A binder for this site on a HEPN domain-containing protein has to cover a chemically mixed, mostly helical surface, where aliphatic side chains and tyrosine rings lie among lysines, amides and hydroxyl groups. Burying nonpolar surface is generally favorable, but any polar group buried along with it needs a partner in place of the water it loses. The structures and binding effects described here are all computed, not measured.

The target sequence is: MIMKIKPDYQKSKALIEMAKVTFERLNKTEIYKYPTNTLTDYYDILHKLMESLALVNGVKTKGEGAHQELIDYICKTYSFSESIRIFLQEMRDYRNRTSYEGFMVNQDYIKSNLNQIKSIIADLGKLLNVRIF

The starting design, a 70-residue helical minibinder, is: NDLADFIYKVALAPLELAAKRLRAAIDAGEGPSEQTKLDLGTLADMFEHMTPEQQRQVARRARELARELQ

Co-folded model of the target and the binder:
Amino acid sequence: MIMKIKPDYQKSKALIEMAKVTFERLNKTEIYKYPTNTLTDYYDILHKLMESLALVNGVKTKGEGAHQELIDYICKTYSFSESIRIFLQEMRDYRNRTSYEGFMVNQDYIKSNLNQIKSIIADLGKLLNVRIF
Amino acid sequence: NDLADFIYKVALAPLELAAKRLRAAIDAGEGPSEQTKLDLGTLADMFEHMTPEQQRQVARRARELARELQ
């Protein structure tokens, strides 16, 4: 459910700082050795940056499907392509499956998609005017 | 003021997007979209949290974009 709220700039800023910490750790890790953890960590960065953008617009998603709705909201609001929207929804689905079904990704998924993941992180950072990404 | 600086920085992209959407609406012979109206409301809220100096910079950029729409 998408809800209109009073913009929460302090929480938005805090989410960006948390995403930076995870991003810096990933740059110092063996990202291919534990690909399921790598997927989870990159998705968590993406989710925090998207939630940060929603919060400055006074938007919150809540309840069942909140992650799906957040992706759709951000991609519509900032005119991300349909291919990027589908890719983000795929990452969300895989990350959910790792949590509930014991689903595992292999390193080939990470190798094939790392450049796109980093590109989207950089694009979200640019919208938030944050350089570190 | 750390929070004001943050708000100023994040306002830049919505400002550019609002201008782009307004250009598209003018080119189509239409009024502002509902998304454009929401974006302007968001910008107004952000503006209230900026320092006077930051407000002047945003207003300057908004006037530049408005001239480009004419």
């Amino acid at each position: 459910m998408i809800m209109k709220i009073k913009p929460d700039y302090q929480k938005s800023k805090a989410l960006i700082e948390m995403a930076k910490v995870t991003f810096e750790r990933l740059n110092k890790t063996e990202i291919y050795k534990y690909p399921t953890n790598t997927l989870t960590d990159y998705y968590d960065i993406l989710h925090k940056l998207m939630e940060s953008l929603a919060l400055v617009n006074g938007v919150k998603t809540k309840g069942e499907g909140a992650h799906q709705e957040l992706i759709d909201y951000i991609c519509k609001t900032y005119s991300f392509s349909e291919s990027i929207r589908i890719f983000l929804q795929e990452m969300r689905d895989y990350r959910n499956r790792t949590s509930y079904e014991g689903f595992m990704v292999n390193q080939d998924y990470i190798k094939s998609n790392l450049n796109q993941i980093k590109s989207i992180i950089a694009d979200l950072g640019k919208l938030l005017n944050v350089r570190i990404f | 003021n750390d929070l004001a600086d943050f708000i100023y920085k994040v306002a830049l992209a919505p400002l550019e997007l609002a201008a782009k959407r307004l250009r598209a609406a003018i080119d189509a012979g239409e009024g502002p979209s509902e998304q454009t109206k929401l974006d302007l409301g968001t910008l107004a809220d952000m503006f209230e949290h900026m320092t006077p100096e930051q407000q002047r910079q945003v207003a300057r950029r908004a006037r530049e974009l408005a001239r480009e729409l004419q």

Helix 1 of the binder supplies most of the starting interface. Its Leu3 and Ile7 lie against target Tyr9, Phe6 reaches target Tyr9, Ser12, Lys13, Ile16 and Val56, and Val10 meets target Val56 and Leu128. Further along, binder Leu17 rests on target Tyr78, and binder Arg21 hydrogen-bonds to the backbone of target Thr77. From helix 2, Asp45, Met46 and His49 also gather around target Tyr9. Each step makes one or more replacements in the reference, the best design so far, and is judged against it.

The first step, I7S, lowers predicted affinity. Binder Ile7 offers a branched hydrocarbon to the ring of target Tyr9, which the small, polar serine cannot match. The binder shifts, so that Ser7 hydrogen-bonds to the backbone of target Leu127 while binder Phe6 leaves target Tyr9 and Ser12. The new contacts, including a salt bridge from binder Asp5 to target Lys13, apparently do not repay the lost packing.

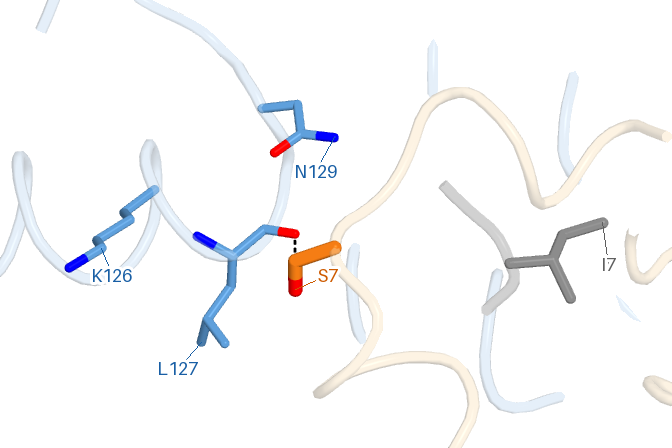
I7S near target Lys126, Leu127 and Asn129, with the old binder laid onto the new pose, the old side chain gray, the new one orange and target residues blue. Here and below, any dashes link polar atoms that lie close in one sampled model; the text counts only contacts that most of the models share.

L3Y and V10F together are strongly disfavored by the calculation. Both put aromatic rings where helix 1 has aliphatic contacts, one at target Tyr9 and Gln10, the other at target Val56 and Leu128. The binder can no longer be placed reliably, and this step alone cannot separate the two effects.

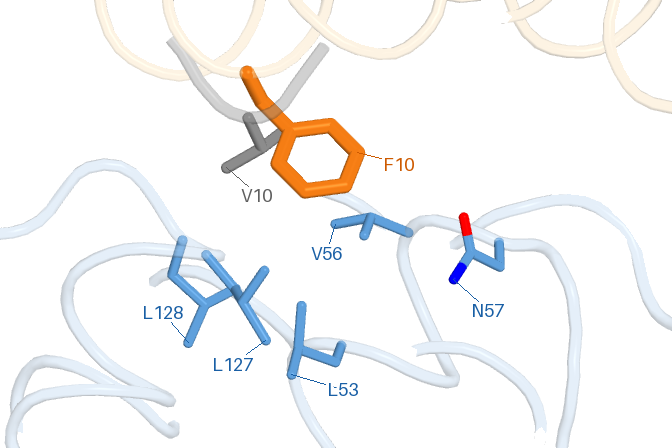
V10F, from the paired replacement, beside target Val56, Leu127 and Leu128.

With V10F alone, predicted affinity is essentially unchanged, and the starting design remains the reference. The ring touches target Val56 and Leu128 as valine does, but other contacts lapse, including that of binder Leu17 with target Tyr78. Since phenylalanine is tolerated here, the preceding loss probably stems from L3Y or from the combination.

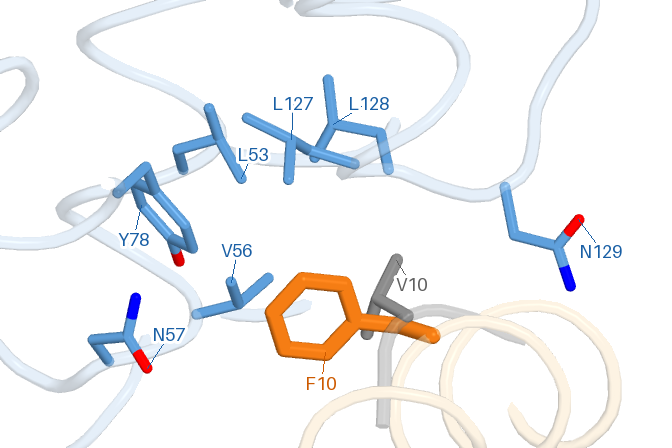
V10F among target Leu53, Val56, Tyr78 and Leu128.

Y8F ranks higher and is carried forward. The replacement removes a hydroxyl group from a helix 1 residue that has no persistent contact with the target in either form. Elsewhere, the hydrogen bond from binder Asp45 to target Tyr9 is lost, so the contacts do not explain the gain.

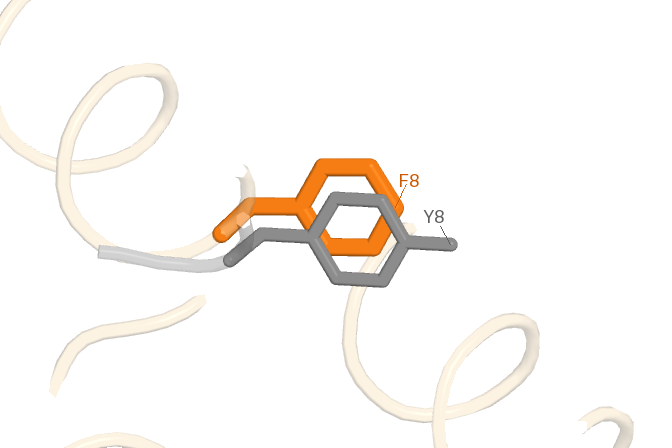
Y8F, with no target residue close enough to be drawn.

Predicted affinity decreases sharply with F6Y. The binder's new tyrosine hydrogen-bonds to target Ser12 and stays against target Ser12, Lys13 and Ile16, but gives up the phenylalanine's contacts with target Tyr9 and Val56. A plausible reading is that accommodating the hydroxyl displaces the ring and carries a desolvation cost greater than the hydrogen bond returns.

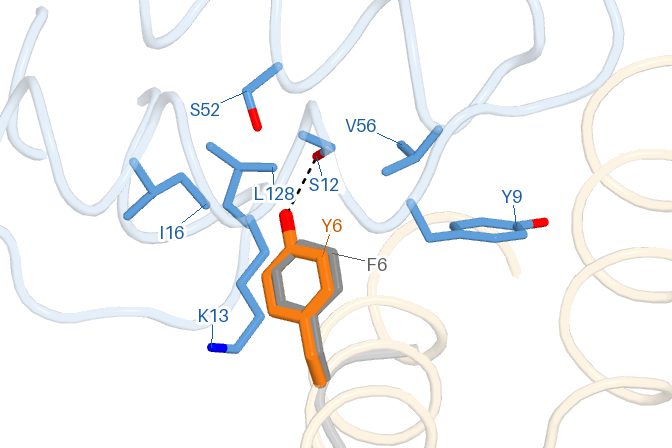
F6Y with target Tyr9, Ser12, Lys13, Ile16 and Val56.

H49V, in helix 2, ranks far lower than the reference. Binder His49 lies against target Tyr9, whereas the valine variant yields no dependable bound arrangement. A short, β-branched side chain may fail to reach the tyrosine, and it is also less suited to a helix.

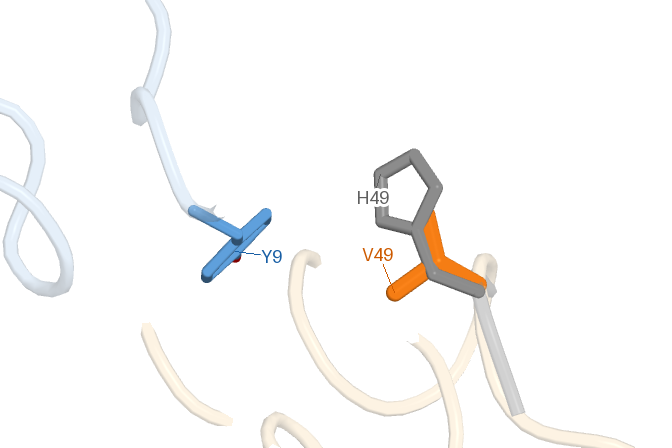
H49V beside target Tyr9.

The next step combines L3D with L17M, and predicted affinity is much lower. Binder Met17 keeps the leucine's contact with target Tyr78. Binder Asp3 gains a hydrogen bond to target Gln10 and a salt bridge to target Lys13, but abandons target Tyr9, as does binder His49. Uncovering that ring is a likely cost, although the pair leaves each replacement's share uncertain.

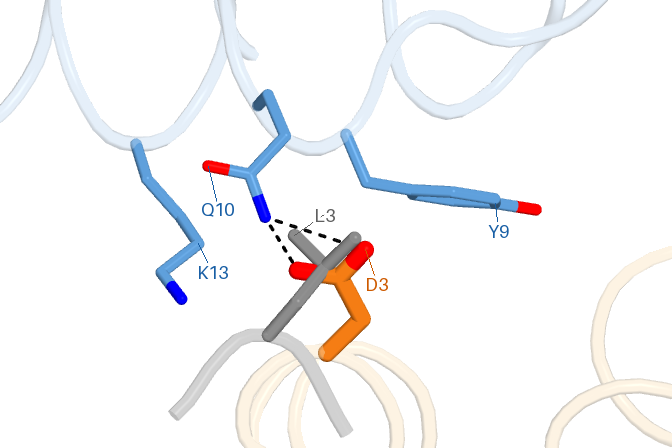
L3D, from the paired replacement, with target Tyr9, Gln10 and Lys13.

The calculation strongly disfavors L3E. Glutamate puts a carboxylate where binder Leu3 covers target Tyr9 and Gln10, and no trustworthy model of the complex emerges. Its greater length relative to aspartate seems to be no substitute for the nonpolar end of leucine.

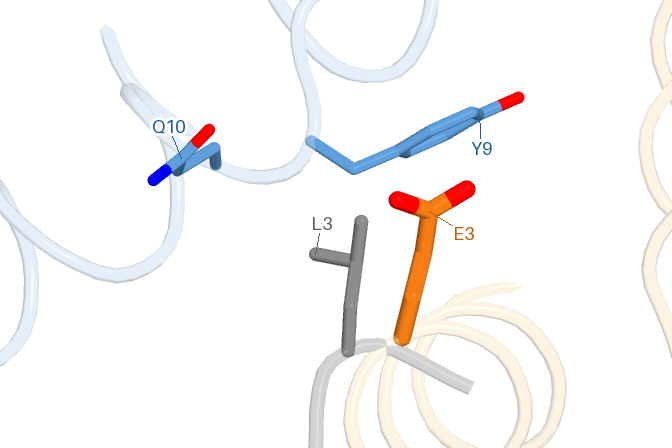
L3E next to target Tyr9 and Gln10.

When V10Y is paired with D45I, predicted affinity decreases steeply. In the reference, binder Val10 sits against target Leu128, while binder Asp45 only grazes target Pro7 and Tyr9. The variant has no well-defined binding mode. The bulky phenol, the loss of the acidic side chain or both could be responsible.

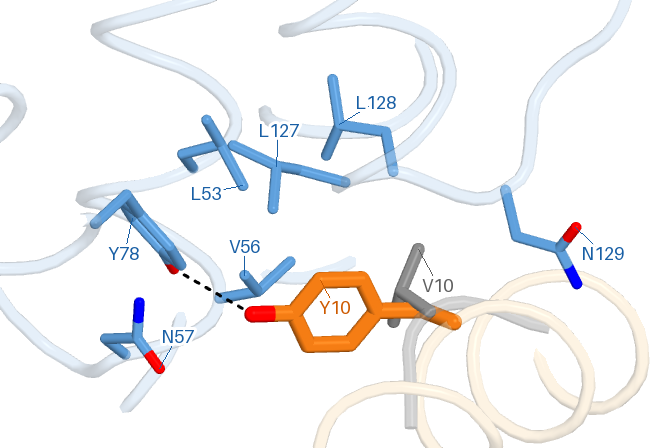
V10Y among target Val56, Asn57, Tyr78 and Leu128.

P14R increases predicted affinity and joins Y8F in the reference. Binder Pro14 makes no lasting target contact, whereas arginine reaches from helix 1 to hydrogen-bond with target Asn57 and Tyr78, whose amide and hydroxyl suit its guanidinium donors. Removing a proline may also steady the helix. Binder Asp45 regains its hydrogen bond to target Tyr9, though some packing on target Val56 and Leu127 is lost.

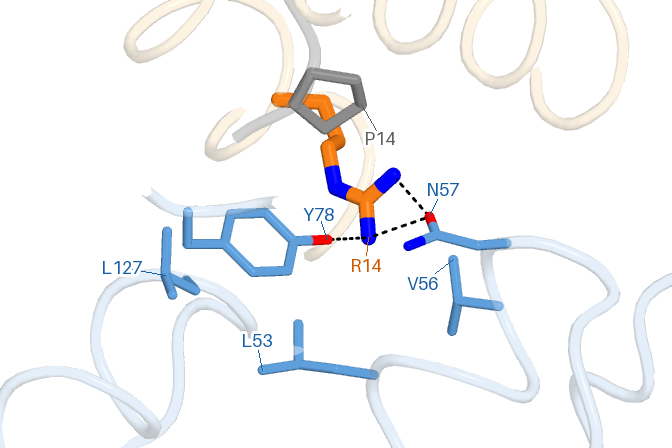
P14R with target Leu53, Val56, Asn57 and Tyr78.

I7V ranks about level with the reference and is not retained at this step. Valine is a carbon smaller than isoleucine but still meets target Tyr9. Taken with the serine result, this suggests that binder position 7 needs nonpolar contact more than it needs the full length of isoleucine.

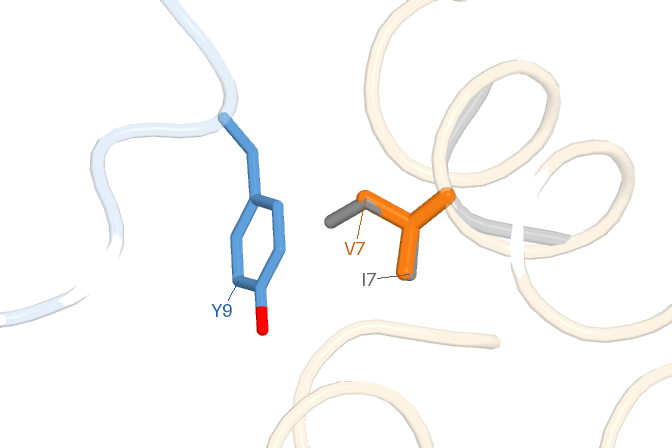
I7V beside target Tyr9.

Predicted affinity is lower with E68Q. The replacement removes a negative charge from binder helix 3, where neither glutamate nor glutamine engages the target consistently. The hydrogen bond between binder Asp45 and target Tyr9 disappears, but it also disappears with the favorable Y8F, so the contacts offer no clear cause.

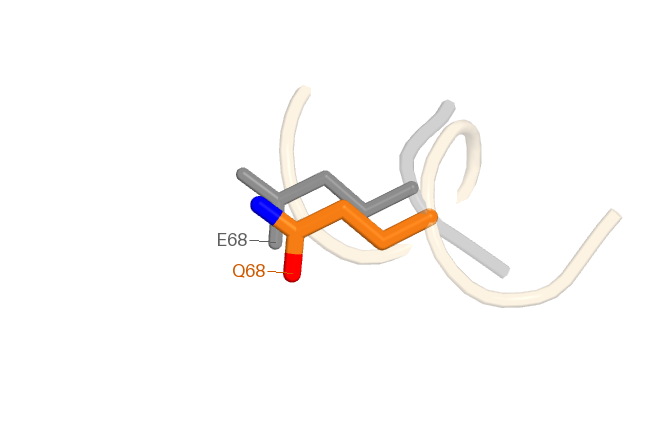
E68Q, with no target residue near enough to show.

L3D, now made alone, ranks far lower. The aspartate only brushes target Gln10 and Lys13, and the leucine's packing against target Tyr9 is gone, along with the hydrogen bond from binder Asp45. A salt bridge gained between binder Asp2 and target Lys13 does not rescue the design. L3D is thus sufficient for a large predicted loss without L17M.

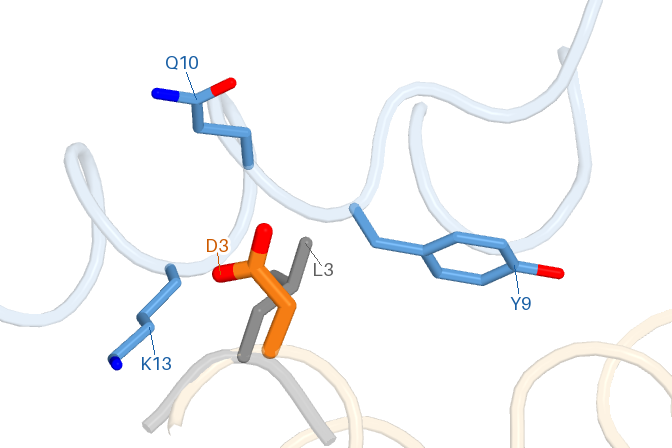
L3D with target Tyr9, Gln10 and Lys13.

A59E leaves predicted affinity about the same, and the reference stands. Neither side chain at this helix 3 position holds a target contact, which is consistent with the added charge mattering little.

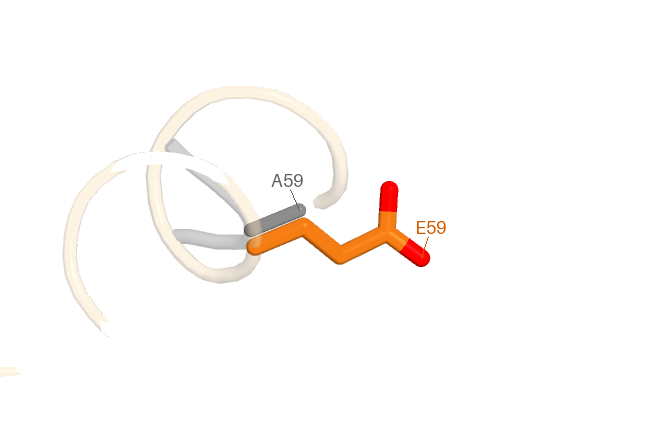
A59E, with no target residue within drawing distance.

L3T is heavily disfavored by the calculation. Binder Thr3 touches target Gln10 and hydrogen-bonds to it, but target Tyr9 loses both its contact with this position and its bond to binder Asp45. Because threonine is neutral, charge alone cannot account for the losses at position 3. The fit of leucine against the tyrosine is the likelier common factor.

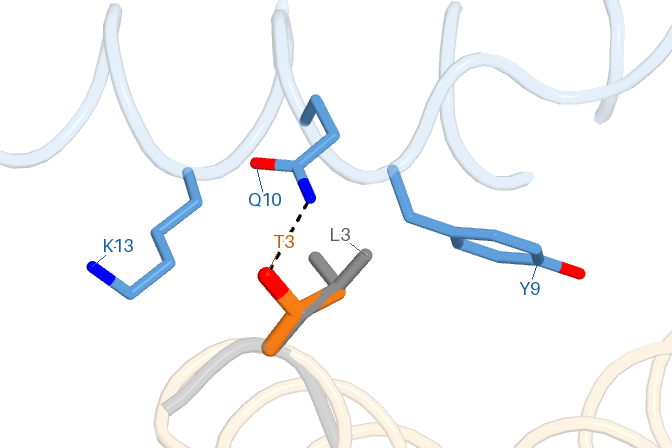
L3T near target Tyr9, Gln10 and Lys13.

E48K makes no appreciable difference to the ranking and is not kept. Although it reverses a charge next to binder His49, neither glutamate nor lysine settles against the target. Neighboring positions in a helix point about 100 degrees apart, so they can play very different roles.

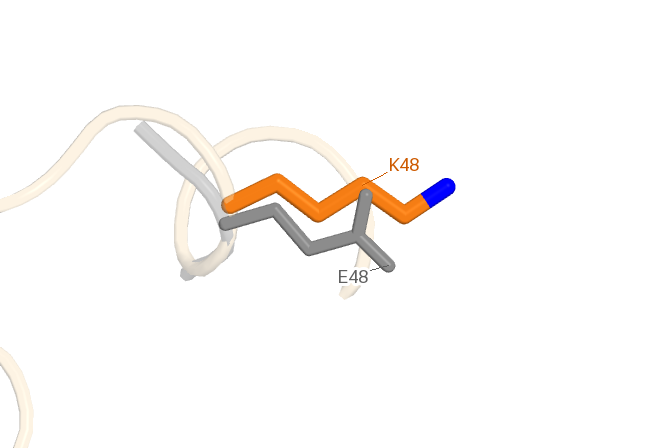
E48K, with no target residue close enough to appear.

With I7V and A18V together, predicted affinity is much higher, and both enter the reference. Binder Val7 preserves the contact with target Tyr9, while position 18, also in helix 1, has no stable target contact before or after. The new contacts arise on helix 2, where Thr42 meets target Val56 and Met46 gains a backbone hydrogen bond with target Tyr9. Since I7V alone is neutral in the same background, the gain points to A18V, by itself or in concert with Val7. The larger side chain may adjust how the binder's helices sit together, though the contacts do not establish this.

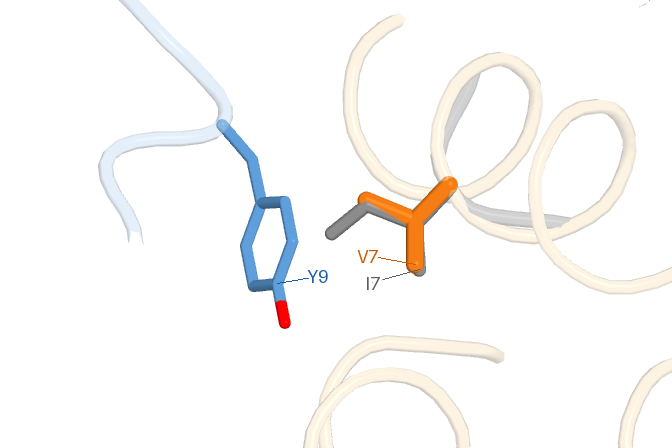
I7V, from the paired replacement, beside target Tyr9.

T42F with M46R ranks far lower and is discarded. Binder Thr42 lies on target Val56, and binder Met46 on target Tyr9; with both replaced, the position of the binder becomes uncertain. Phenylalanine may crowd the first site and arginine may bring charge into nonpolar packing at the second, but neither is tested alone.

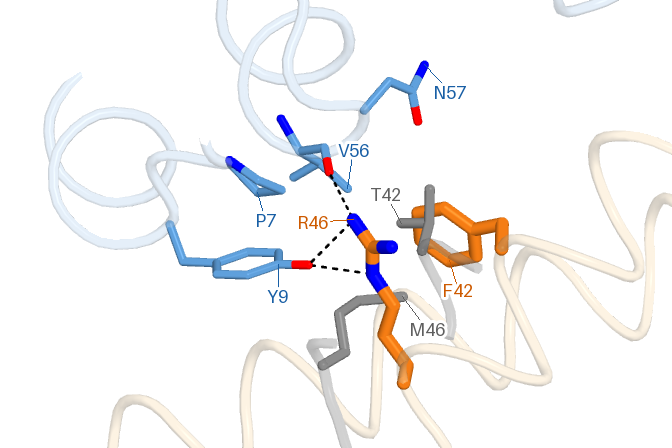
T42F and M46R with target Pro7, Tyr9, Val56 and Asn57.

The best design overall carries I7V, Y8F, P14R and A18V. It ranks far higher than the starting design, and its interface is predicted with confidence.

Its sequence is: NDLADFVFKVALARLELVAKRLRAAIDAGEGPSEQTKLDLGTLADMFEHMTPEQQRQVARRARELARELQ

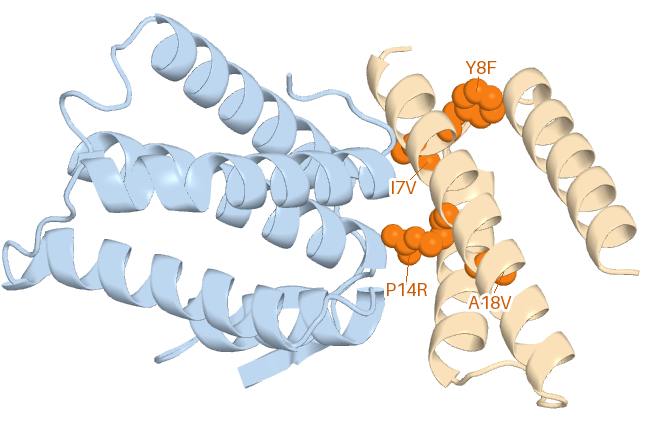
The whole final complex, with the target pale blue, the binder pale orange and side chains that differ from the start as orange spheres.

The predictions favor a binder that surrounds target Tyr9, using leucine at position 3, valine or isoleucine at 7, and Met46 and His49 from helix 2, with Asp45 adding a hydrogen bond. They favor phenylalanine at binder position 6 against target Ser12, Lys13 and Ile16, and a nonpolar residue at 10 against target Val56 and Leu128. Further along helix 1, arginine at 14 pairs with target Asn57 and Tyr78, beside the retained contacts of binder Leu17 and Arg21. Outside the direct contacts, binder Phe8 is preferred, as is Val18 in the company of Val7, and the charge changes tried at 48 and 59 are tolerated.

The calculations argue against polar or acidic residues at binder position 3, serine at 7, tyrosine at 6, valine at 49 and glutamine at 68, as well as the pairs L3Y with V10F, V10Y with D45I, and T42F with M46R. Across these steps, a new hydrogen bond or salt bridge accompanies higher predicted affinity only when the packing around target Tyr9 is preserved.